User: Which surface of TssJ, a type VI secretion system lipoprotein from Paraburkholderia, does this 68-residue minibinder cover?

Target: MKRLRLFLALSVALLAGACATQPKPEARACDLYFEAAFNVNPDGQGRPAPILVGLYTLKSTAAFEASDFPSLQDRAKAVLADDLVSFEQIILLPGERKLIQRIADPGVRALGVVAGYRELDRHTWKATYALPADGAGSTFSFWPFTHERLVVQVKLSNGLIVRTMDWAHR

Starting binder: SNREEYLKFWDIISIFFAKLEKRKKKKGINTENAEYTEEDYKELLKFLKKNKKKLGKYGERLIAQLQQ

The predicted pose of the binder on its target:
């Protein structure tokens, strides 16, 4: 009786393990729509200026969330270590719109964005965007539209906002 | 330092955008919604190249970006 219960428990555990097999993560295509307001990055007289924007692809957000602006801008690899998959910087002019298309490598869990406002204390300058888990935004891979391009808005005005693009309000 | 260079880049380049805004206002153009013209980009590129030494690495980055 006790040995039979042990064998049954082991068999159930093996079956549960086999049923929990997960597909390998795949690369995700990301369309990043950058929009800088005409009054972006103002000086003390309200005059706009170009803004430096850093784009990070991340395996995890913890180190990114904990890091300060100089560390992320100048020492990204040192402070993010294995969390950092890619890092690039662009400059946006006041009122500029720009589309940047990137591939988030397998294992990328989030995007990080850093905006170089001249008055960092007066603006939200750091944001993250969590990528949906594989299949989280699509229930089934057999959908005709299963090439799941992530469409992300990066808006820079009084602060930095990063969110899923709302196609209904275009 | 990197911070001083970054702040200097803004101080210098704001001169260009202040002049551009003033010119567009004289022409009655709404600067809050106006897109940059091809001539605006050419003028910006000329300004950046003229001040390249003062603008440092952020000026060089913007020049490269505008020429792509």
């Amino acid at each position: 009786m006790k040995r039979l219960r042990l064998f049954l428990a082991l068999s159930v555990a093996l079956l549960a393990g086999a049923c929990a097999t997960q597909p390998k993560p795949e690369a995700r295509a990301c369309d990043l729509y950058f929009e800088a307001a005409f009054n972006v990055n103002p000086d003390g007289q309200g005059r706009p200026a170009p803004i430096l924007v850093g784009l990070y692809t991340l395996k995890s957000t913890a180190a990114f969330e904990a890091s300060d602006f100089p560390s992320l801008q100048d020492r990204a690899k040192a402070v993010l270590a294995d969390d950092l998959v890619s890092f690039e910087q662009i400059i946006l002019l006041p009122g500029e719109r720009k589309l940047i298309q990137r591939i988030a490598d397998p294992g990328v869990r989030a995007l990080g964005v850093v905006a170089g406002y001249r008055e960092l204390d007066r603006h939200t300058w750091k944001a993250t965007y969590a990528l949906p888990a594989d299949g989280a935004g699509s229930t089934f891979s057999f959908w005709p539209f299963t090439h799941e391009r992530l469409v992300v808005q990066v808006k820079l005005s009084n602060g930095l906002i990063v969110r899923t693009m709302d196609w209904a309000h275009r | 330092s990197n911070r001083e260079e970054y702040l200097k880049f803004w101080d210098i380049i704001s001169i260009f955008f202040a002049k551009l805004e003033k010119r567009k206002k004289k022409k009655g153009i709404n600067t809050e919604n106006a897109e940059y013209t091809e001539e605006d980009y050419k003028e910006l590129l000329k300004f950046l190249k003229k001040n390249k030494k003062k603008l440092g690495k952020y000026g060089e980055r913007l020049i490269a970006q505008l020429q792509q």

Advisor: Its three helices and a loop cover target strands and loops around a hydrophobic patch of Pro50, Leu52, Ile91, Leu93 and Pro94, flanked by Arg97 and Arg118. All structures and outcomes here are computed, with no binding measured.

User: With the start as the template, how does I13T change affinity?

Advisor: It probably raises it greatly, and this mutant becomes the template. In helix 1, threonine rests on target Pro50 as isoleucine does. Binder Phe9 now also reaches Pro50, Asp11 forms a salt bridge with target Arg118, and Ser14 hydrogen-bonds to the target's Pro48 backbone. The smaller side chain may let the helix settle closer.

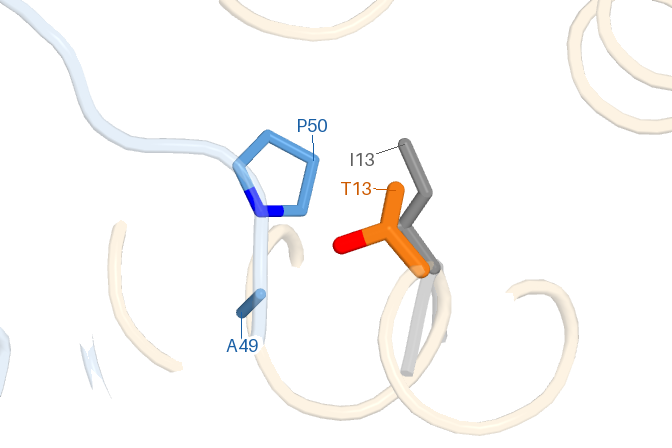
I13T beside target Ala49 and Pro50, with the old side chain gray, the new one orange and target residues blue. These views use one predicted model apiece and draw its polar contacts as dashes; the discussion ignores those that don't recur across predictions.

User: How should Y36I/Y41K rank against the template?

Advisor: Above it in predicted binding, so both replacements are kept. Loop residue 36 still touches target Leu93 but trades Pro94 for Gly95 and Glu96, bonding backbone to backbone with Gly95. In helix 2, Lys41 keeps the tyrosine's contact with Leu93 and adds a salt bridge to Glu96. Either replacement could contribute.

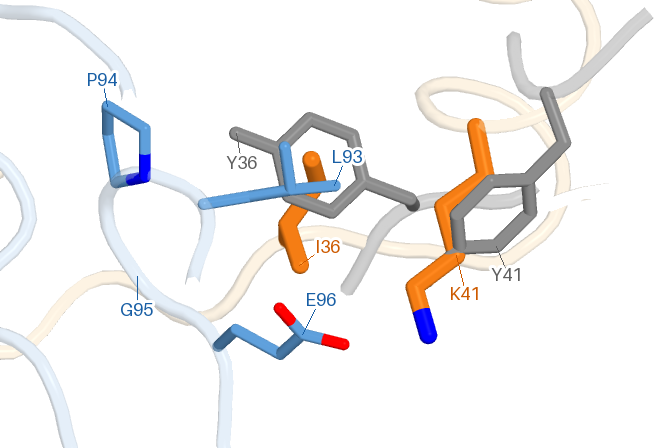
Y36I/Y41K beside target Leu93, Pro94, Gly95 and Glu96.

User: Can S14Y/L62Y be regarded as beneficial?

Advisor: No, it is predicted to be detrimental, and the template stays. Binder Tyr14 still touches target Arg47 but loses serine's hydrogen bonds to Pro48 and Arg118. In helix 3, Tyr62 meets target Ile91 and Leu93 as leucine does. The lost bonds or the added bulk could be responsible.

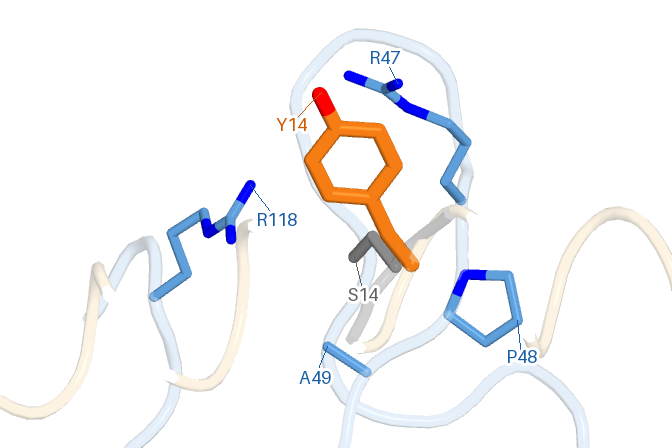
S14Y beside target Arg47, Pro48, Ala49 and Arg118.

User: Does the N2R mutant retain less affinity than the template?

Advisor: No, it is expected to retain about the same, and is not kept. Asn2, at the start of helix 1, hydrogen-bonds to target Asp74, which arginine only grazes. That bond appears dispensable.

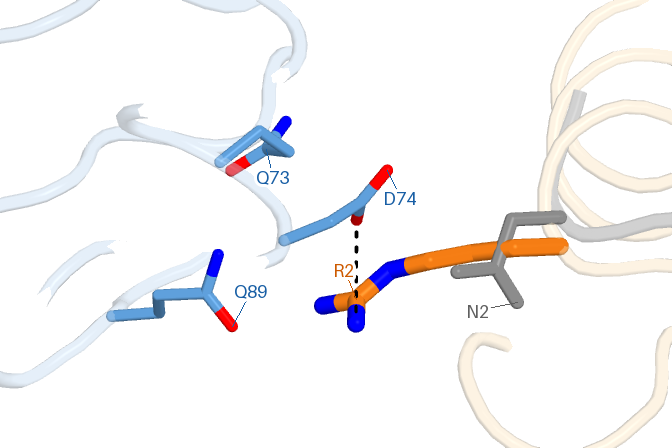
N2R beside target Gln73, Asp74 and Gln89.

User: Does E35K/L62Y strengthen the binder's hold?

Advisor: No, predicted binding gets much weaker, so the template stands. Loop residue 35 lies against target Arg97, where lysine brings two positive charges together. Binder Tyr62 again keeps leucine's partners. Repulsion is a plausible cause, but both mutants carrying L62Y fare worse, so it may share the blame.

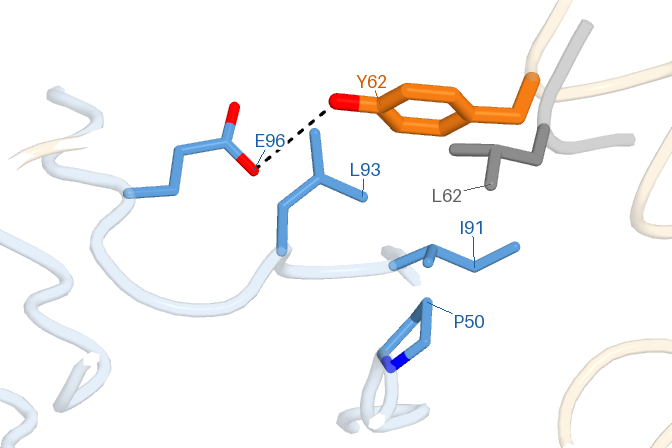
L62Y beside target Pro50, Ile91, Leu93 and Glu96.

User: How does S14D/L20Y change affinity?

Advisor: It probably leaves it unchanged, and neither is kept. Binder Asp14 exchanges serine's hydrogen bonds for salt bridges with target Arg47 and Arg118, but sits near the target's negative Asp43. Further along helix 1, Tyr20 preserves leucine's contact with target Phe38. Gains and costs may cancel.

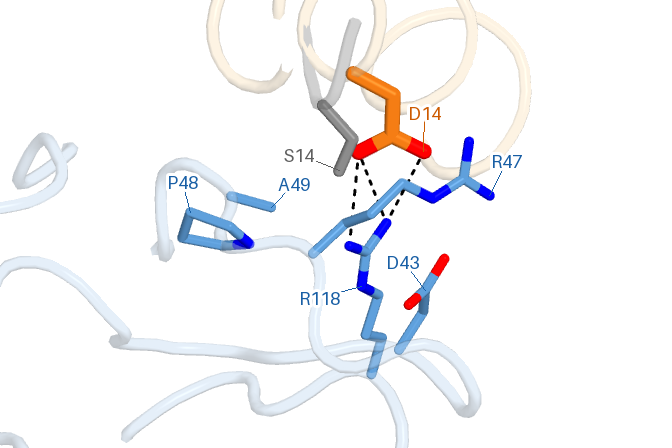
S14D beside target Asp43, Arg47 and Arg118.

User: Where should the T31I mutant rank?

Advisor: Level with the template in predicted binding, so Thr31 stays. Isoleucine in this loop leans on target Phe38, which threonine hardly reaches, yet the extra hydrophobic contact brings no evident benefit.

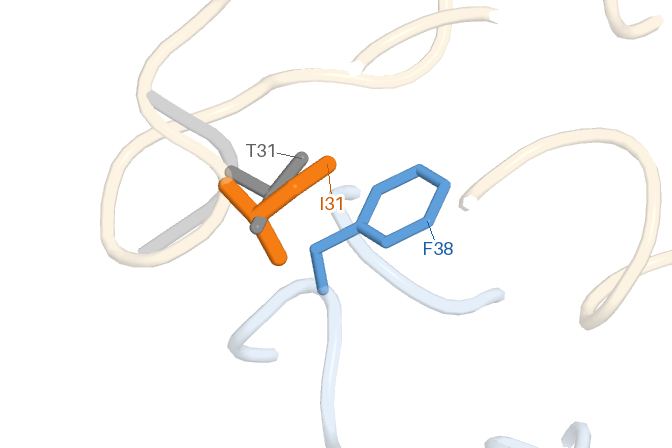
T31I beside target Phe38.

User: Is W10F beneficial for engaging the target?

Advisor: No, it is modelled as inconsequential and is set aside. In helix 1, phenylalanine keeps contact with target Ala49 and Arg118 and swaps Tyr117 for Asn41. Tryptophan's hydrogen bond to the target's Pro50 backbone goes, while one from the binder backbone to Arg118 appears, perhaps compensating.

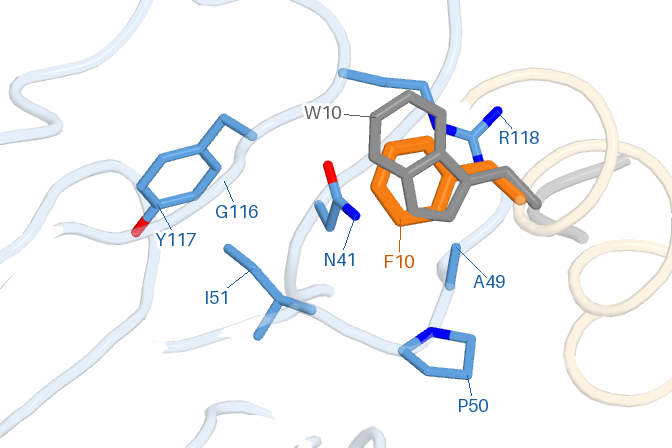
W10F beside target Asn41, Ala49, Pro50, Tyr117 and Arg118.

User: Does the I36Y mutant retain less affinity?

Advisor: Yes, far less in the prediction, so Ile36 stays. Tyrosine keeps the contact with target Leu93 and the backbone bond to Gly95, but no longer nestles against Gly95 and Glu96. Binder Glu35 also leaves target Arg97, and binder Lys41 loses its salt bridge. With Lys41 present, isoleucine seems to seat the whole loop better.

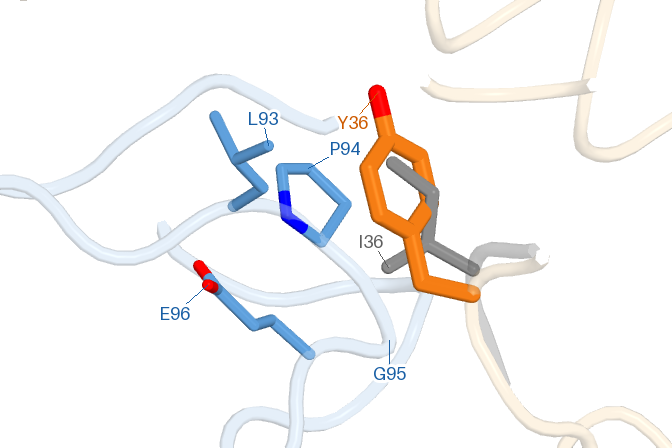
I36Y beside target Leu93, Pro94, Gly95 and Glu96.

User: Does T13K/I15R strengthen binding?

Advisor: No, computed binding gets far weaker, and both are dropped. Binder Lys13 still touches target Pro50, while residue 15 only brushes target Arg47 before and after. Binder Ser14 loses its bond to target Pro48. A long side chain at 13 may unseat the helix, though added positive charge near the target's arginines could also hurt.

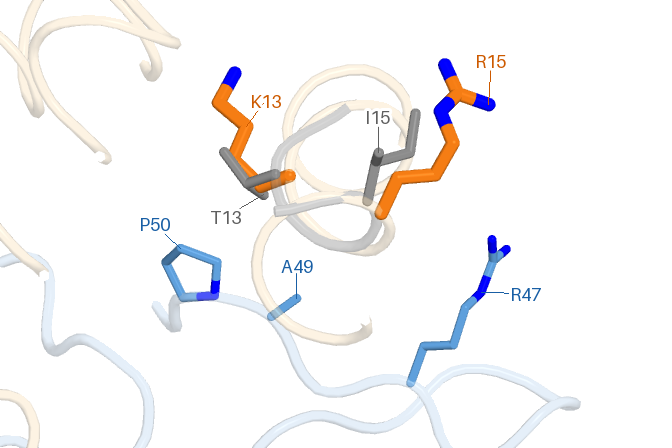
T13K/I15R beside target Arg47, Ala49 and Pro50.

User: What does T31F do to affinity?

Advisor: It probably leaves it unchanged, and the template stays. The ring reaches target Phe38 and Asn39, where threonine makes almost no contact. As with isoleucine, covering more surface here seems to add little.

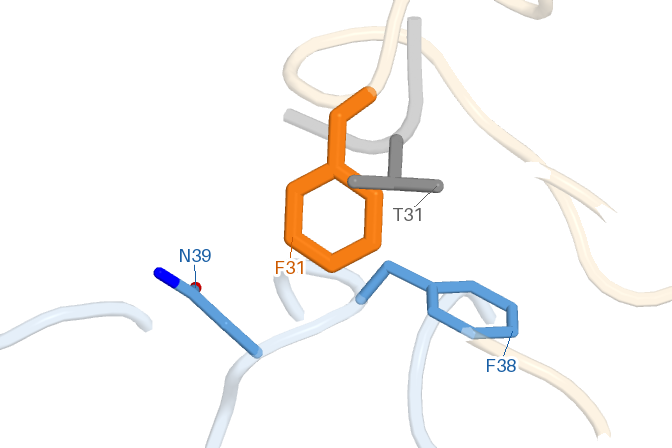
T31F beside target Phe38 and Asn39.

User: How should W10T rank against the template?

Advisor: Above it in predicted binding, making this mutant the new template. Threonine keeps target Ala49 and Arg118, gives up Tyr117 and the Pro50 bond, and bonds through its backbone to Arg118. Phenylalanine makes that bond too, without benefit. The gain may instead come from a small side chain letting binder Arg3 approach, since it now bonds to the target's Tyr117 and Arg118 backbones and touches Leu120.

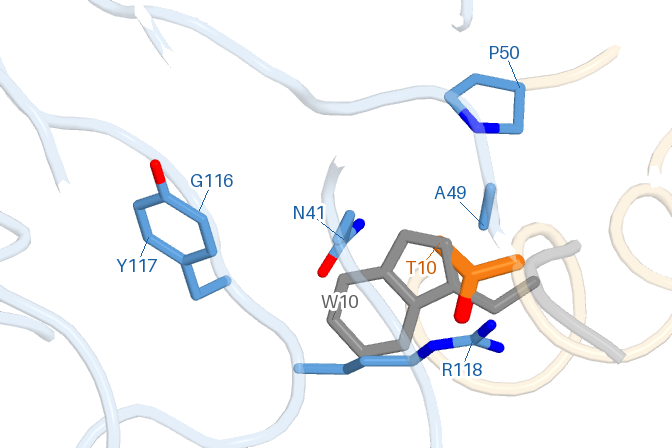
W10T beside target Ala49, Pro50, Tyr117 and Arg118.

User: Can A34P be considered beneficial?

Advisor: No, it is predicted to be inconsequential, so Ala34 remains. Both loop residues lie against target Phe38. With the more rigid proline, binder Asn33 gains a hydrogen bond to the Phe38 backbone, to no apparent advantage.

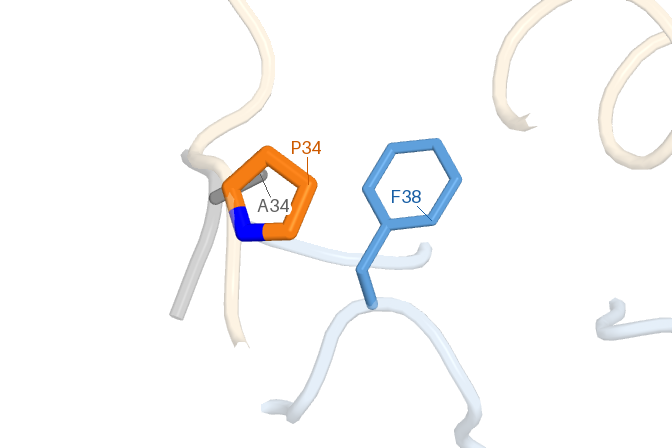
A34P beside target Phe38.

User: Does the T10D/L44Y mutant retain less affinity?

Advisor: Yes, it is expected to retain less, and is discarded. Binder Asp10 gains a hydrogen bond to target Asn41 and loses the one to Arg118. Binder Tyr6 shifts its bonds from target Asn41 and Gly116 to the Pro50 and Ile51 backbones. In helix 2, Tyr44 touches target Leu93 like leucine. Aspartate may displace Tyr6, or Tyr44 may fit poorly.

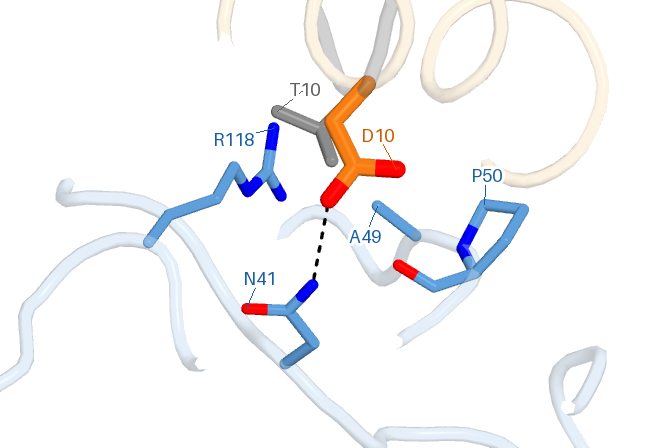
T10D beside target Asn41, Ala49, Pro50 and Arg118.

User: Does T10W/F17M tighten the binder's hold?

Advisor: No, modelled binding gets weaker, so the template stands. Tryptophan touches more of the target than threonine, but binder Tyr6 loses its bond to target Asn41. In helix 1, Met17 keeps target Pro48, Pro50 and Pro94 but misses Leu93. Undoing W10T could explain the decline alone, leaving methionine's effect uncertain.

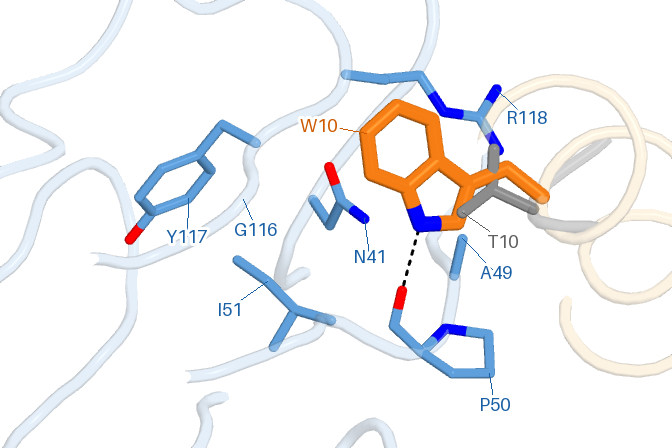
T10W beside target Ala49, Pro50, Gly116, Tyr117 and Arg118.

User: How does E35D change affinity?

Advisor: It probably leaves it unchanged, and Glu35 stays. The shorter aspartate stops lying against target Arg97 but preserves the salt bridge, suggesting that charge matters more than length.

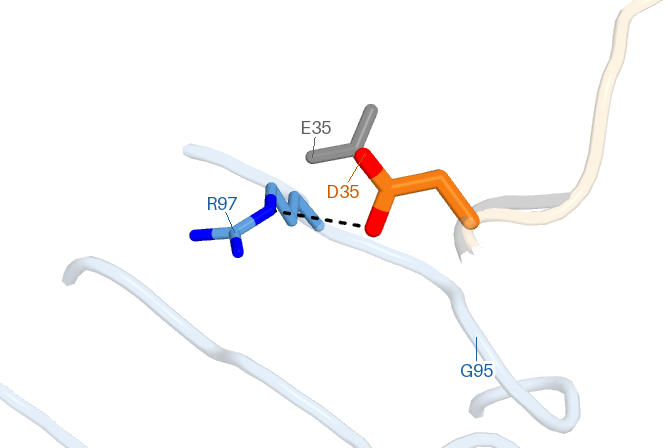
E35D beside target Gly95 and Arg97.

User: Where should T13S rank?

Advisor: Level with the template in computed binding, so Thr13 stays. Serine also rests on target Pro50. Threonine's methyl group seems unnecessary, consistent with a preference for small side chains here.

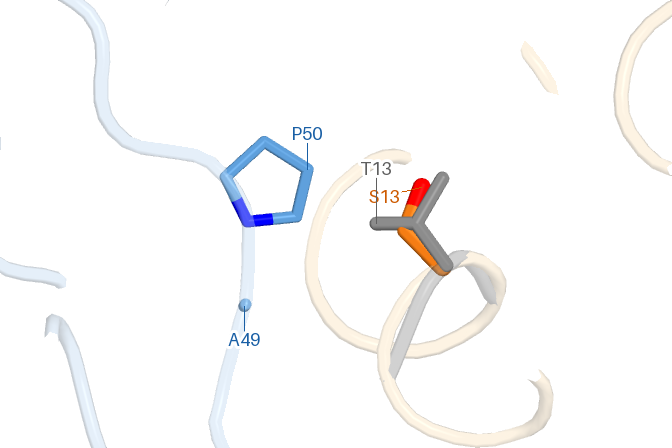
T13S beside target Ala49 and Pro50.

User: Is L20V/E35D beneficial?

Advisor: No, it is predicted to be inconsequential, and neither is kept. Binder Val20 still meets target Phe38, and binder Asp35 still pairs with target Arg97. Both shorter side chains seem adequate, although binder Lys41 loses contact with target Leu93.

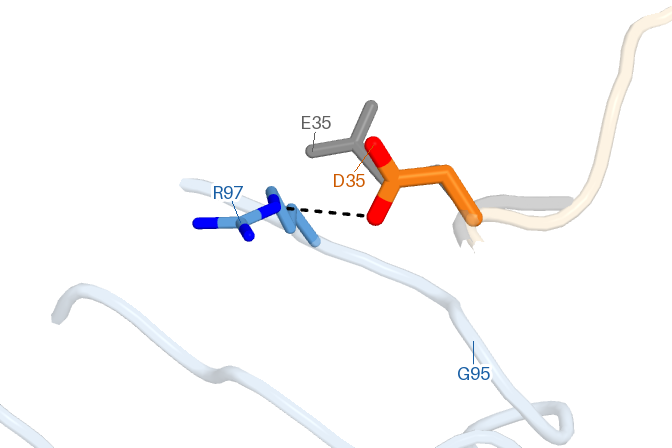
E35D, from L20V/E35D, beside target Gly95 and Arg97.

User: Which design is best overall?

Advisor: The W10T/I13T/Y36I/Y41K mutant, which has a confidently modelled interface and is predicted to bind far better than the start.

Final binder: SNREEYLKFTDITSIFFAKLEKRKKKKGINTENAEITEEDKKELLKFLKKNKKKLGKYGERLIAQLQQ

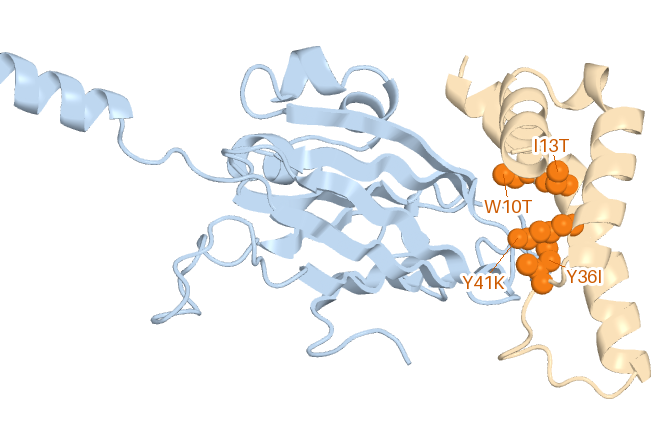
The final complex, with the target pale blue, the binder pale orange and side chains that differ from the start as orange spheres.

User: What does this target want from a binder?

Advisor: In helix 1, the predictions favor small, uncharged side chains: threonine at 10, against target Ala49 and Arg118, and threonine or serine at 13, over target Pro50. In the loop, they favor isoleucine at 36, against target Leu93, Gly95 and Glu96, and accept either acid at 35, facing target Arg97. Binder Lys41 pairs with target Glu96, though its own contribution is not isolated. Binder Phe17, Leu44 and Leu62 cover the hydrophobic patch, while Tyr6 and Ser14 supply hydrogen bonds.

Extra contact with target Phe38 earns little. The predictions argue against aromatics at 10, isoleucine at 13 and tyrosine at 36 alongside Lys41. Lysine at 13 or 35, aspartate at 10 and tyrosine at 14, 44 or 62 also look worth avoiding, though that evidence comes only from paired replacements.